The target is a bacterial DUF433 domain-containing protein, possibly just one domain of it, and the binder is a 115-residue nanobody.

Target sequence: MQLEDYFDFQRPDDIRVKGTRIGIETILYDFIHRARTPEQIAQTYPSLNLEQVYATILYYLHNKEAVSNYIADWLEWSHQQLKAQQLNPSPSAIRLRKLRAEREAIEKG

Starting nanobody: QLQLVESGGGLVQAGGSMRLSCAASRNIGRLVMGWHRQAPGKQRELVAKIDYTLTVYADSVKGRFTISRDNTKNTVYLQMNSLKVEDTAVYYCAAHEFRSLDYYWGQGTQVTVSS

Modelled complex:
């Protein structure tokens, strides 16, 4: 089994753990910037097992410069997406905000 | 604005090799670069993409084609080895920003593989 077999490489700017919707950036952000252990990460995401988390970390270590640039680009992209959503929220985002506001009103009432 | 110009296409015998080049009009260092192809009567399909040193290949070309880039020349290459008749297509260079849906396309270069 090759290390690359753990991932879906649909796009080099959107690498996901095979069989899941989880991007490598989700795992690596937790590992690098939130100092989470691989065990904590696997517990956080029900669709992941520990082997997949370690494989992702190993992939990062083997491709450190390129994956670090990927994560930096992802951080910039995600900030731009949040800004765009605040200005032009999707129908799903509008619906979710409305549901949260209704729930908070009930809980305070 | 980004302009992409392909070169290197032509006629080649099956089993042969060919290298395509794509010259960009500005710095490509942070762009996702790629090659797509369209055979007669078929839809355009991804061949290969590169972001930094991270690469993705269509299953039909794995082990035979290699995408590479030279950021100092603002150029992306596609080395095509062990060519097959089914590789015959117009090959297009493509570029986009990280996870952007807004693609820049070249005008294409014909690759014809004869038996």
């Amino acid at each position: 089994m090759q290390l690359e077999d753990y991932f879906d490489f649909q796009r080099p700017d959107d690498i996901r753990v095979k069989g899941t919707r989880i991007g490598i950036e989700t795992i690596l952000y937790d590992f690098i910037h939130r100092a989470r252990t691989p065990e904590q990460i696997a517990q956080t995401y029900p669709s992941l097992n520990l082997e997949q988390v370690y494989a992702t970390i190993l992939y990062y270590l083997h491709n450190k410069e390129a994956v670090s640039n990927y994560i930096a680009d992802w951080l910039e992209w995600s900030h731009q997406q949040l800004k765009a959503q605040q200005l032009n929220p999707s129908p799903s985002a509008i619906r979710l905000r409305k549901l949260r506001a209704e729930r908070e009103a009930i809980e305070k009432g | 604005q980004l302009q992409l110009v392909e070169s290197g296409g032509g006629l080649v015998q099956a089993g042969g090799s060919m290298r395509l080049s794509c010259a960009a009009s500005r710095n490509i260092g942070r762009l996702v670069m790629g090659w797509h192809r369209q055979a007669p009567g078929k839809q355009r399909e991804l061949v290969a993409k590169i972001d930094y040193t991270l690469t993705v290949y269509a299953d039909s070309v794995k082990g035979r084609f290699t995408i590479s880039r030279d950021n100092t020349k603002n150029t992306v290459y596609l080395q095509m080895n062990s060519l097959k008749v089914e590789d015959t297509a117009v090959y297009y260079c493509a570029a986009h920003e990280f996870r952007s849906l807004d693609y820049y396309w070249g005008q294409g270069t014909q690759v014809t593989v004869s038996s």

The site has two parts: a target loop running from Phe9 to Ile15, and a helical surface where Ala66, Tyr70, Trp74 and Trp77 lie among the acidic Glu25, Asp73 and Glu76. Numbering is sequential along each chain and follows no antibody scheme.

All structures and binding outcomes here are computational estimates, and none has been measured. Each variant is built on the best design so far, the incumbent, and its mutation is carried forward only if it improves on that design.

## D102N

The binder's Asp102, in CDR3, has no consistent contact with the target. The D102N variant shows greatly reduced predicted binding. No reliable bound arrangement emerges, and the contacts do not explain why.

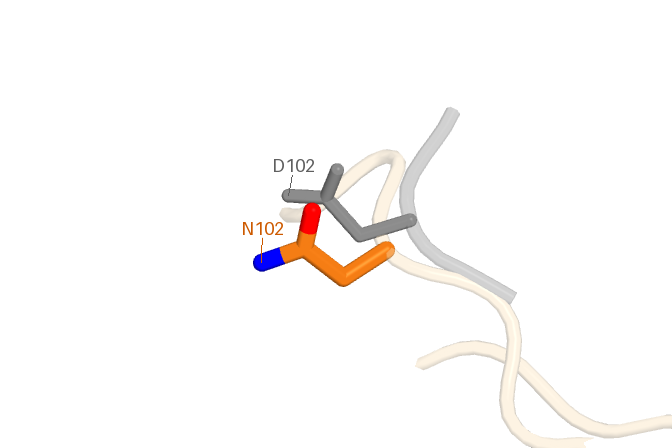
D102N laid onto the incumbent's pose, old side chain gray and new one orange, with no target residue (blue in other close-ups) near enough to draw. Dashes in these pictures mark polar contacts in a single prediction; the text goes by what most predictions agree on, which may be fewer bonds.

## H96Y

His96, also in CDR3, only grazes the target's Asp13. Set against the incumbent, H96Y is predicted to be far worse. The nanobody can no longer be placed with confidence; perhaps the larger ring fits poorly beside the target loop.

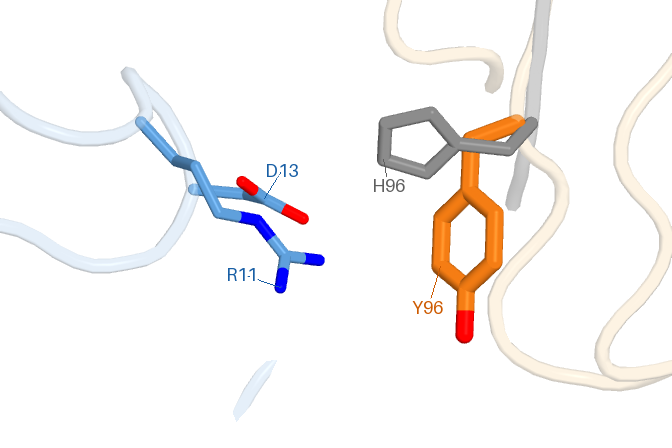
H96Y laid onto the incumbent's pose, with target Arg11 and Asp13.

## L54I

Leu54 in CDR2 rests against the target's Ala66 and Tyr70. Under L54I, predicted affinity drops sharply, and the binding mode becomes uncertain. Both residues are hydrophobic, so the likely problem is shape: isoleucine branches closer to the backbone.

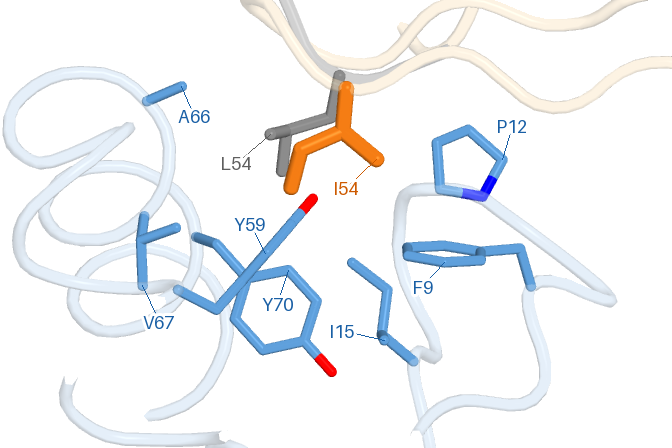
L54I laid onto the incumbent's pose, with target residues including Pro12, Ala66 and Tyr70.

## V56Y

Val56 in CDR2 lies along the target loop from Phe9 to Pro12. The V56Y variant shows much weaker modelled binding, with no convincing complex. Tyrosine is probably too bulky for so close an approach.

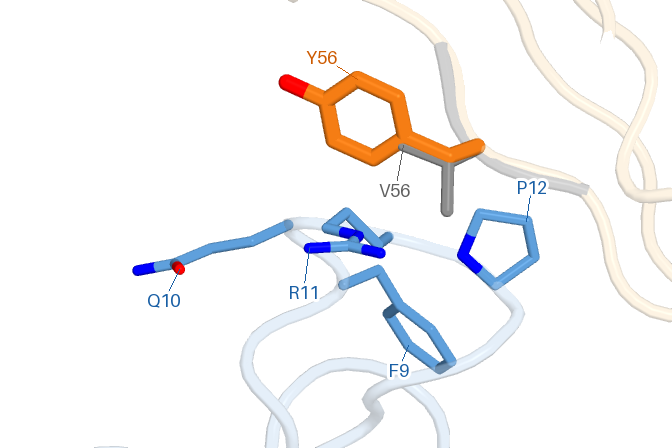
V56Y laid onto the incumbent's pose, with target Phe9, Gln10, Arg11 and Pro12.

## Y52L

Tyr52 in CDR2 covers the target's Ala66, Asn69 and Asp73, hydrogen-bonding to the last. Compared with the incumbent, Y52L is computed to be far worse. Its placement is unreliable, plausibly because leucine supplies neither the flat ring nor the hydroxyl that suit this partly polar helix face.

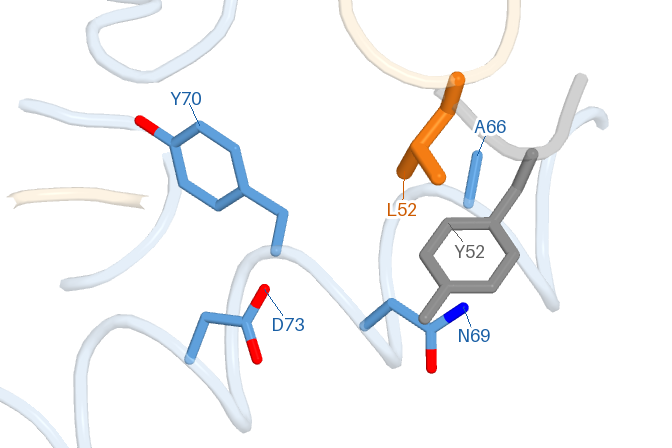
Y52L with target Ala66, Asn69, Tyr70 and Asp73.

## R99H

Arg99 in CDR3 forms salt bridges with the target's Asp14 and Glu25, hydrogen-bonds to Asp13 and Tyr70, and leans on Trp77. With R99H, expected affinity falls steeply. No dependable pose remains. Histidine is shorter and mostly neutral, so it presumably cannot engage this acidic cluster.

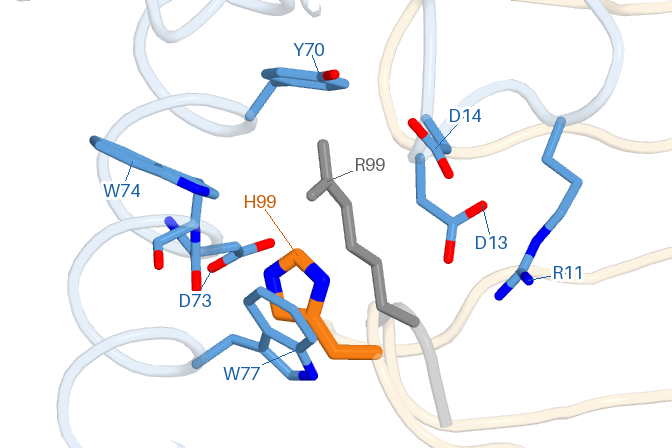
R99H laid onto the incumbent's pose, with target residues including Asp13, Asp14, Tyr70 and Trp77.

## D51L

Asp51 in CDR2 touches the target's Pro12 and sits near another negative charge, target Asp73. The D51L variant shows greatly improved predicted binding and becomes the incumbent.

Leu51 keeps the Pro12 contact and adds one with target Asp13. The mutation probably relieves charge repulsion, avoids the cost of stripping water from a carboxylate, and gives the proline ring a nonpolar partner. This variant cannot separate those effects.

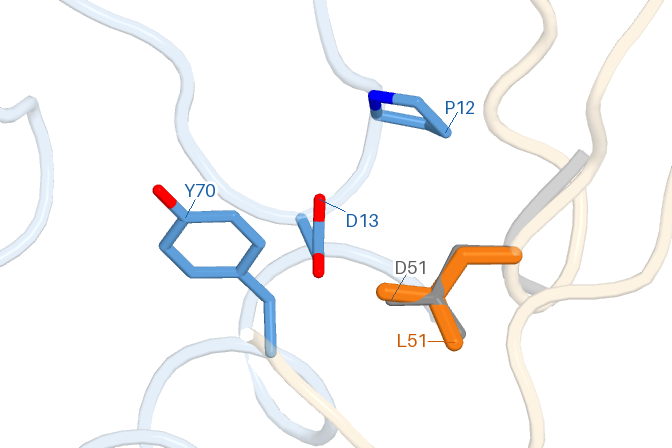
D51L with target Pro12, Asp13 and Tyr70.

## L54Y

On the Leu51 background, L54Y replaces the CDR2 leucine that meets the target's Ala66 and Tyr70. Relative to the incumbent, the prediction is far worse, and no well-defined complex results. Taken with L54I, this suggests a spot sensitive to both size and shape.

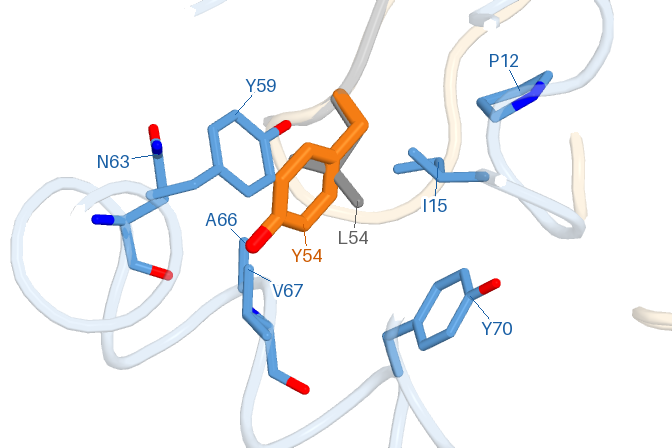
L54Y laid onto the incumbent's pose, with target residues including Tyr59, Ala66 and Tyr70.

## F98N

Phe98 in CDR3 nestles among the target's Tyr70, Trp74 and Trp77, also touching Asp13 and Asp73. Under F98N, computed affinity goes down a long way. Asn98 hydrogen-bonds to Asp73 but loses the packing, and a small polar group seems a poor exchange for a ring in an aromatic pocket.

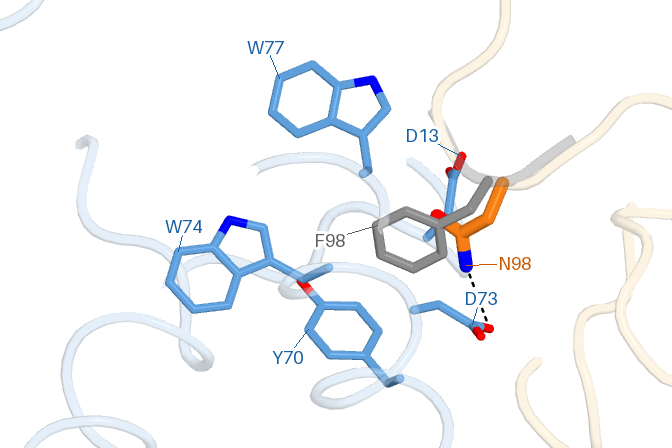
F98N with target Asp13, Tyr70, Asp73, Trp74 and Trp77.

## R99N

Here asparagine replaces the CDR3 arginine that bridges the target's Asp14 and Glu25. The R99N variant shows much poorer predicted binding and cannot be positioned reliably. Asparagine can form hydrogen bonds, but it lacks the reach and charge this position appears to need.

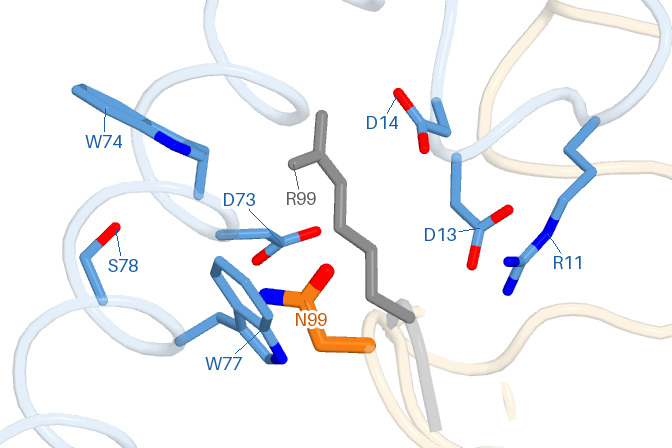
R99N laid onto the incumbent's pose, with target residues including Asp13, Asp14 and Trp77.

## Y103L

Tyr103 in CDR3 makes no lasting contact with the target. Next to the incumbent, Y103L is predicted to fare far worse, with no trustworthy pose. Interface contacts offer no explanation, though the ring might support the conformation of CDR3.

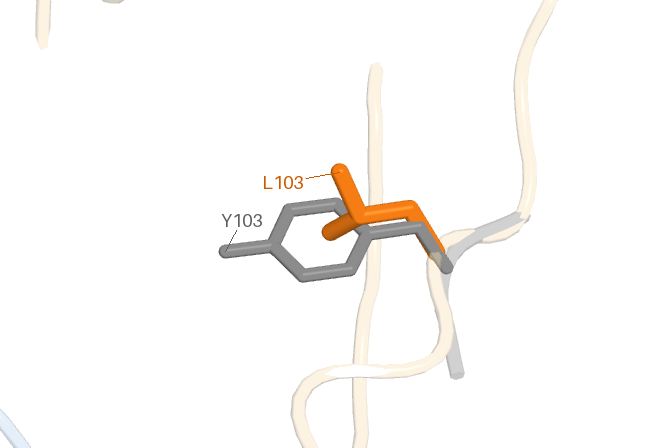
Y103L laid onto the incumbent's pose, with no target residue near enough to draw.

## F98R

F98R puts arginine in place of the CDR3 ring that sits against the target's Tyr70, Trp74 and Trp77. Modelled affinity declines sharply.

Arg98 forms a salt bridge with target Asp73 but gives up the aromatic contacts, and the binder's neighbouring Arg99 loses its packing against target Asp13 and Asp14. As with asparagine, a polar link to Asp73 apparently cannot pay for the missing ring.

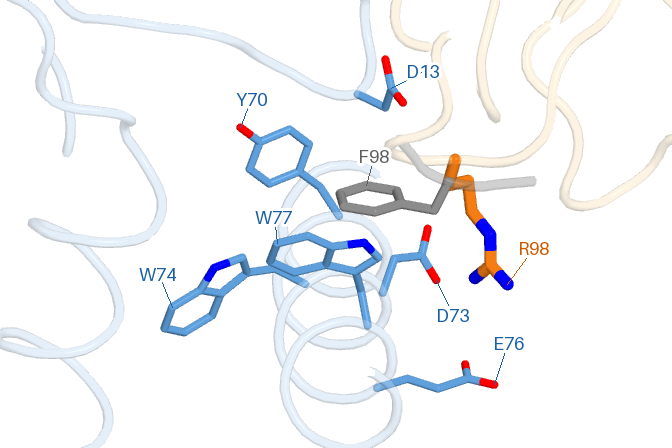
F98R with target residues including Tyr70, Asp73, Trp74 and Trp77.

## H96E

Glutamate now replaces the CDR3 histidine that brushes the target's Asp13. The H96E variant shows greatly reduced computed binding.

Glu96 forms a salt bridge with target Arg11 and touches Pro12, but the nanobody shifts. Its Arg30 trades a salt bridge with target Glu76 for contacts with Asn69, its Val32 moves from target Asp13 to Phe9, and its Lys49 leaves Pro12. The rearrangement likely costs more than the new ion pair returns.

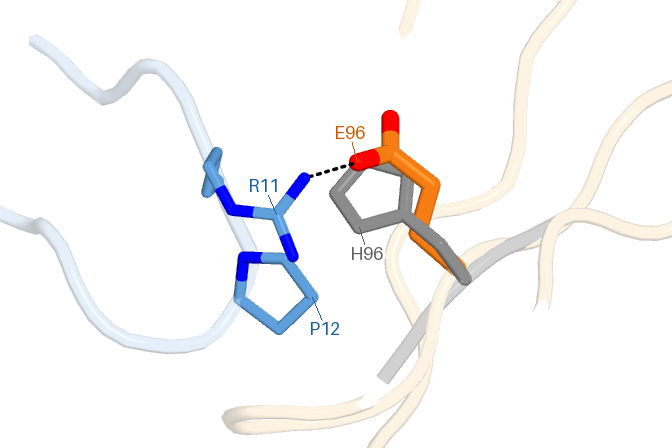
H96E with target Arg11 and Pro12, the old binder laid onto the new pose.

## L51I

Leu51 in CDR2 contacts the target's Pro12 and Asp13. Against the incumbent, L51I comes out far worse in the prediction, and its bound geometry is uncertain. Isoleucine is just as uncharged, so the earlier gain probably depends on leucine's shape as well as on removing the acid.

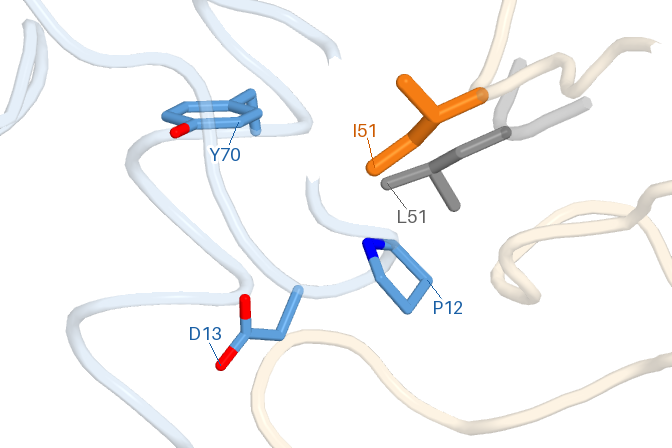
L51I with target Pro12, Asp13 and Tyr70.

## R99Y

R99Y introduces a phenol ring where the binder's arginine meets the target's Asp13, Asp14, Glu25, Tyr70 and Trp77. Predicted affinity goes down heavily, and no credible pose is found. Tyrosine could in principle stack on Trp77, but like histidine and asparagine it lacks the long, charged arm that seems to matter here.

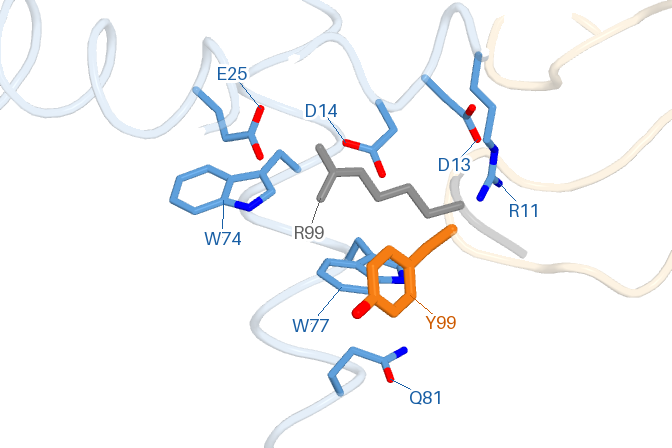
R99Y laid onto the incumbent's pose, with target residues including Asp13, Asp14, Glu25 and Trp77.

## G29A

Gly29 in CDR1 has no regular partner on the target. The G29A variant shows improved predicted binding and becomes the incumbent. Ala29 makes no persistent contact either, so the contacts do not account for the gain. Alanine restricts the backbone more than glycine and may steady the binder loop carrying Arg30.

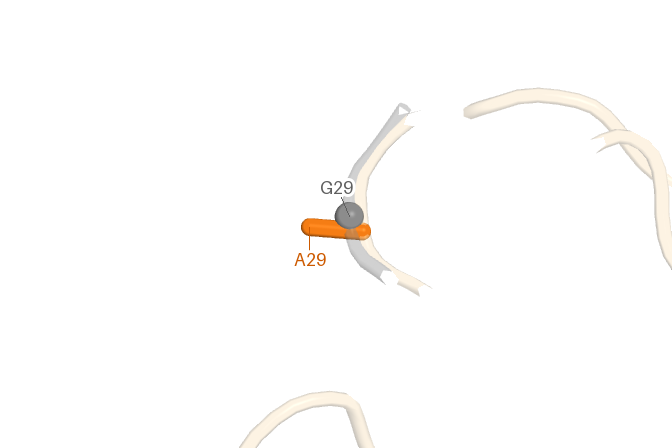
G29A, with no target residue near enough to draw.

## The resulting design

The best design combines D51L and G29A and is predicted to bind far better than the starting nanobody, with a confidently modelled interface.

Final nanobody: QLQLVESGGGLVQAGGSMRLSCAASRNIARLVMGWHRQAPGKQRELVAKILYTLTVYADSVKGRFTISRDNTKNTVYLQMNSLKVEDTAVYYCAAHEFRSLDYYWGQGTQVTVSS

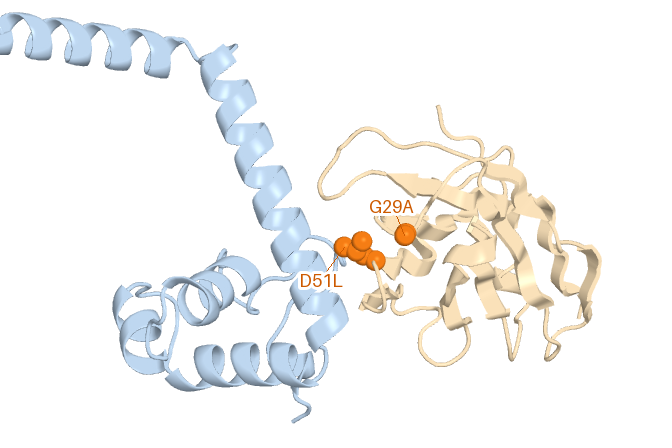
The final complex, target pale blue and binder pale orange, with the side chains changed by G29A and D51L as orange spheres.

For this target, the predictions favor a binder anchored by two CDR3 residues: Phe98, a ring for the target's aromatic pocket, and Arg99, a long cation for its Asp14 and Glu25. In CDR2 they favor closely fitted side chains: Leu51 against target Pro12 and Asp13, Tyr52 bonding to Asp73, Leu54 on Ala66 and Tyr70, and a compact Val56 along the target loop. In CDR1, alanine is preferred to glycine at position 29, while Arg30 pairs with target Asp73 and Glu76, although no variant tests its contribution.

The predictions argue against an acid at binder position 51, isoleucine for leucine at 51 or 54, and bulky tyrosine at 54 or 56. They also discourage sacrificing established packing for a new hydrogen bond or salt bridge. The binder's His96, Asp102 and Tyr103 are best retained: they have little or no contact with the target, yet every mutation tried there greatly weakens predicted binding.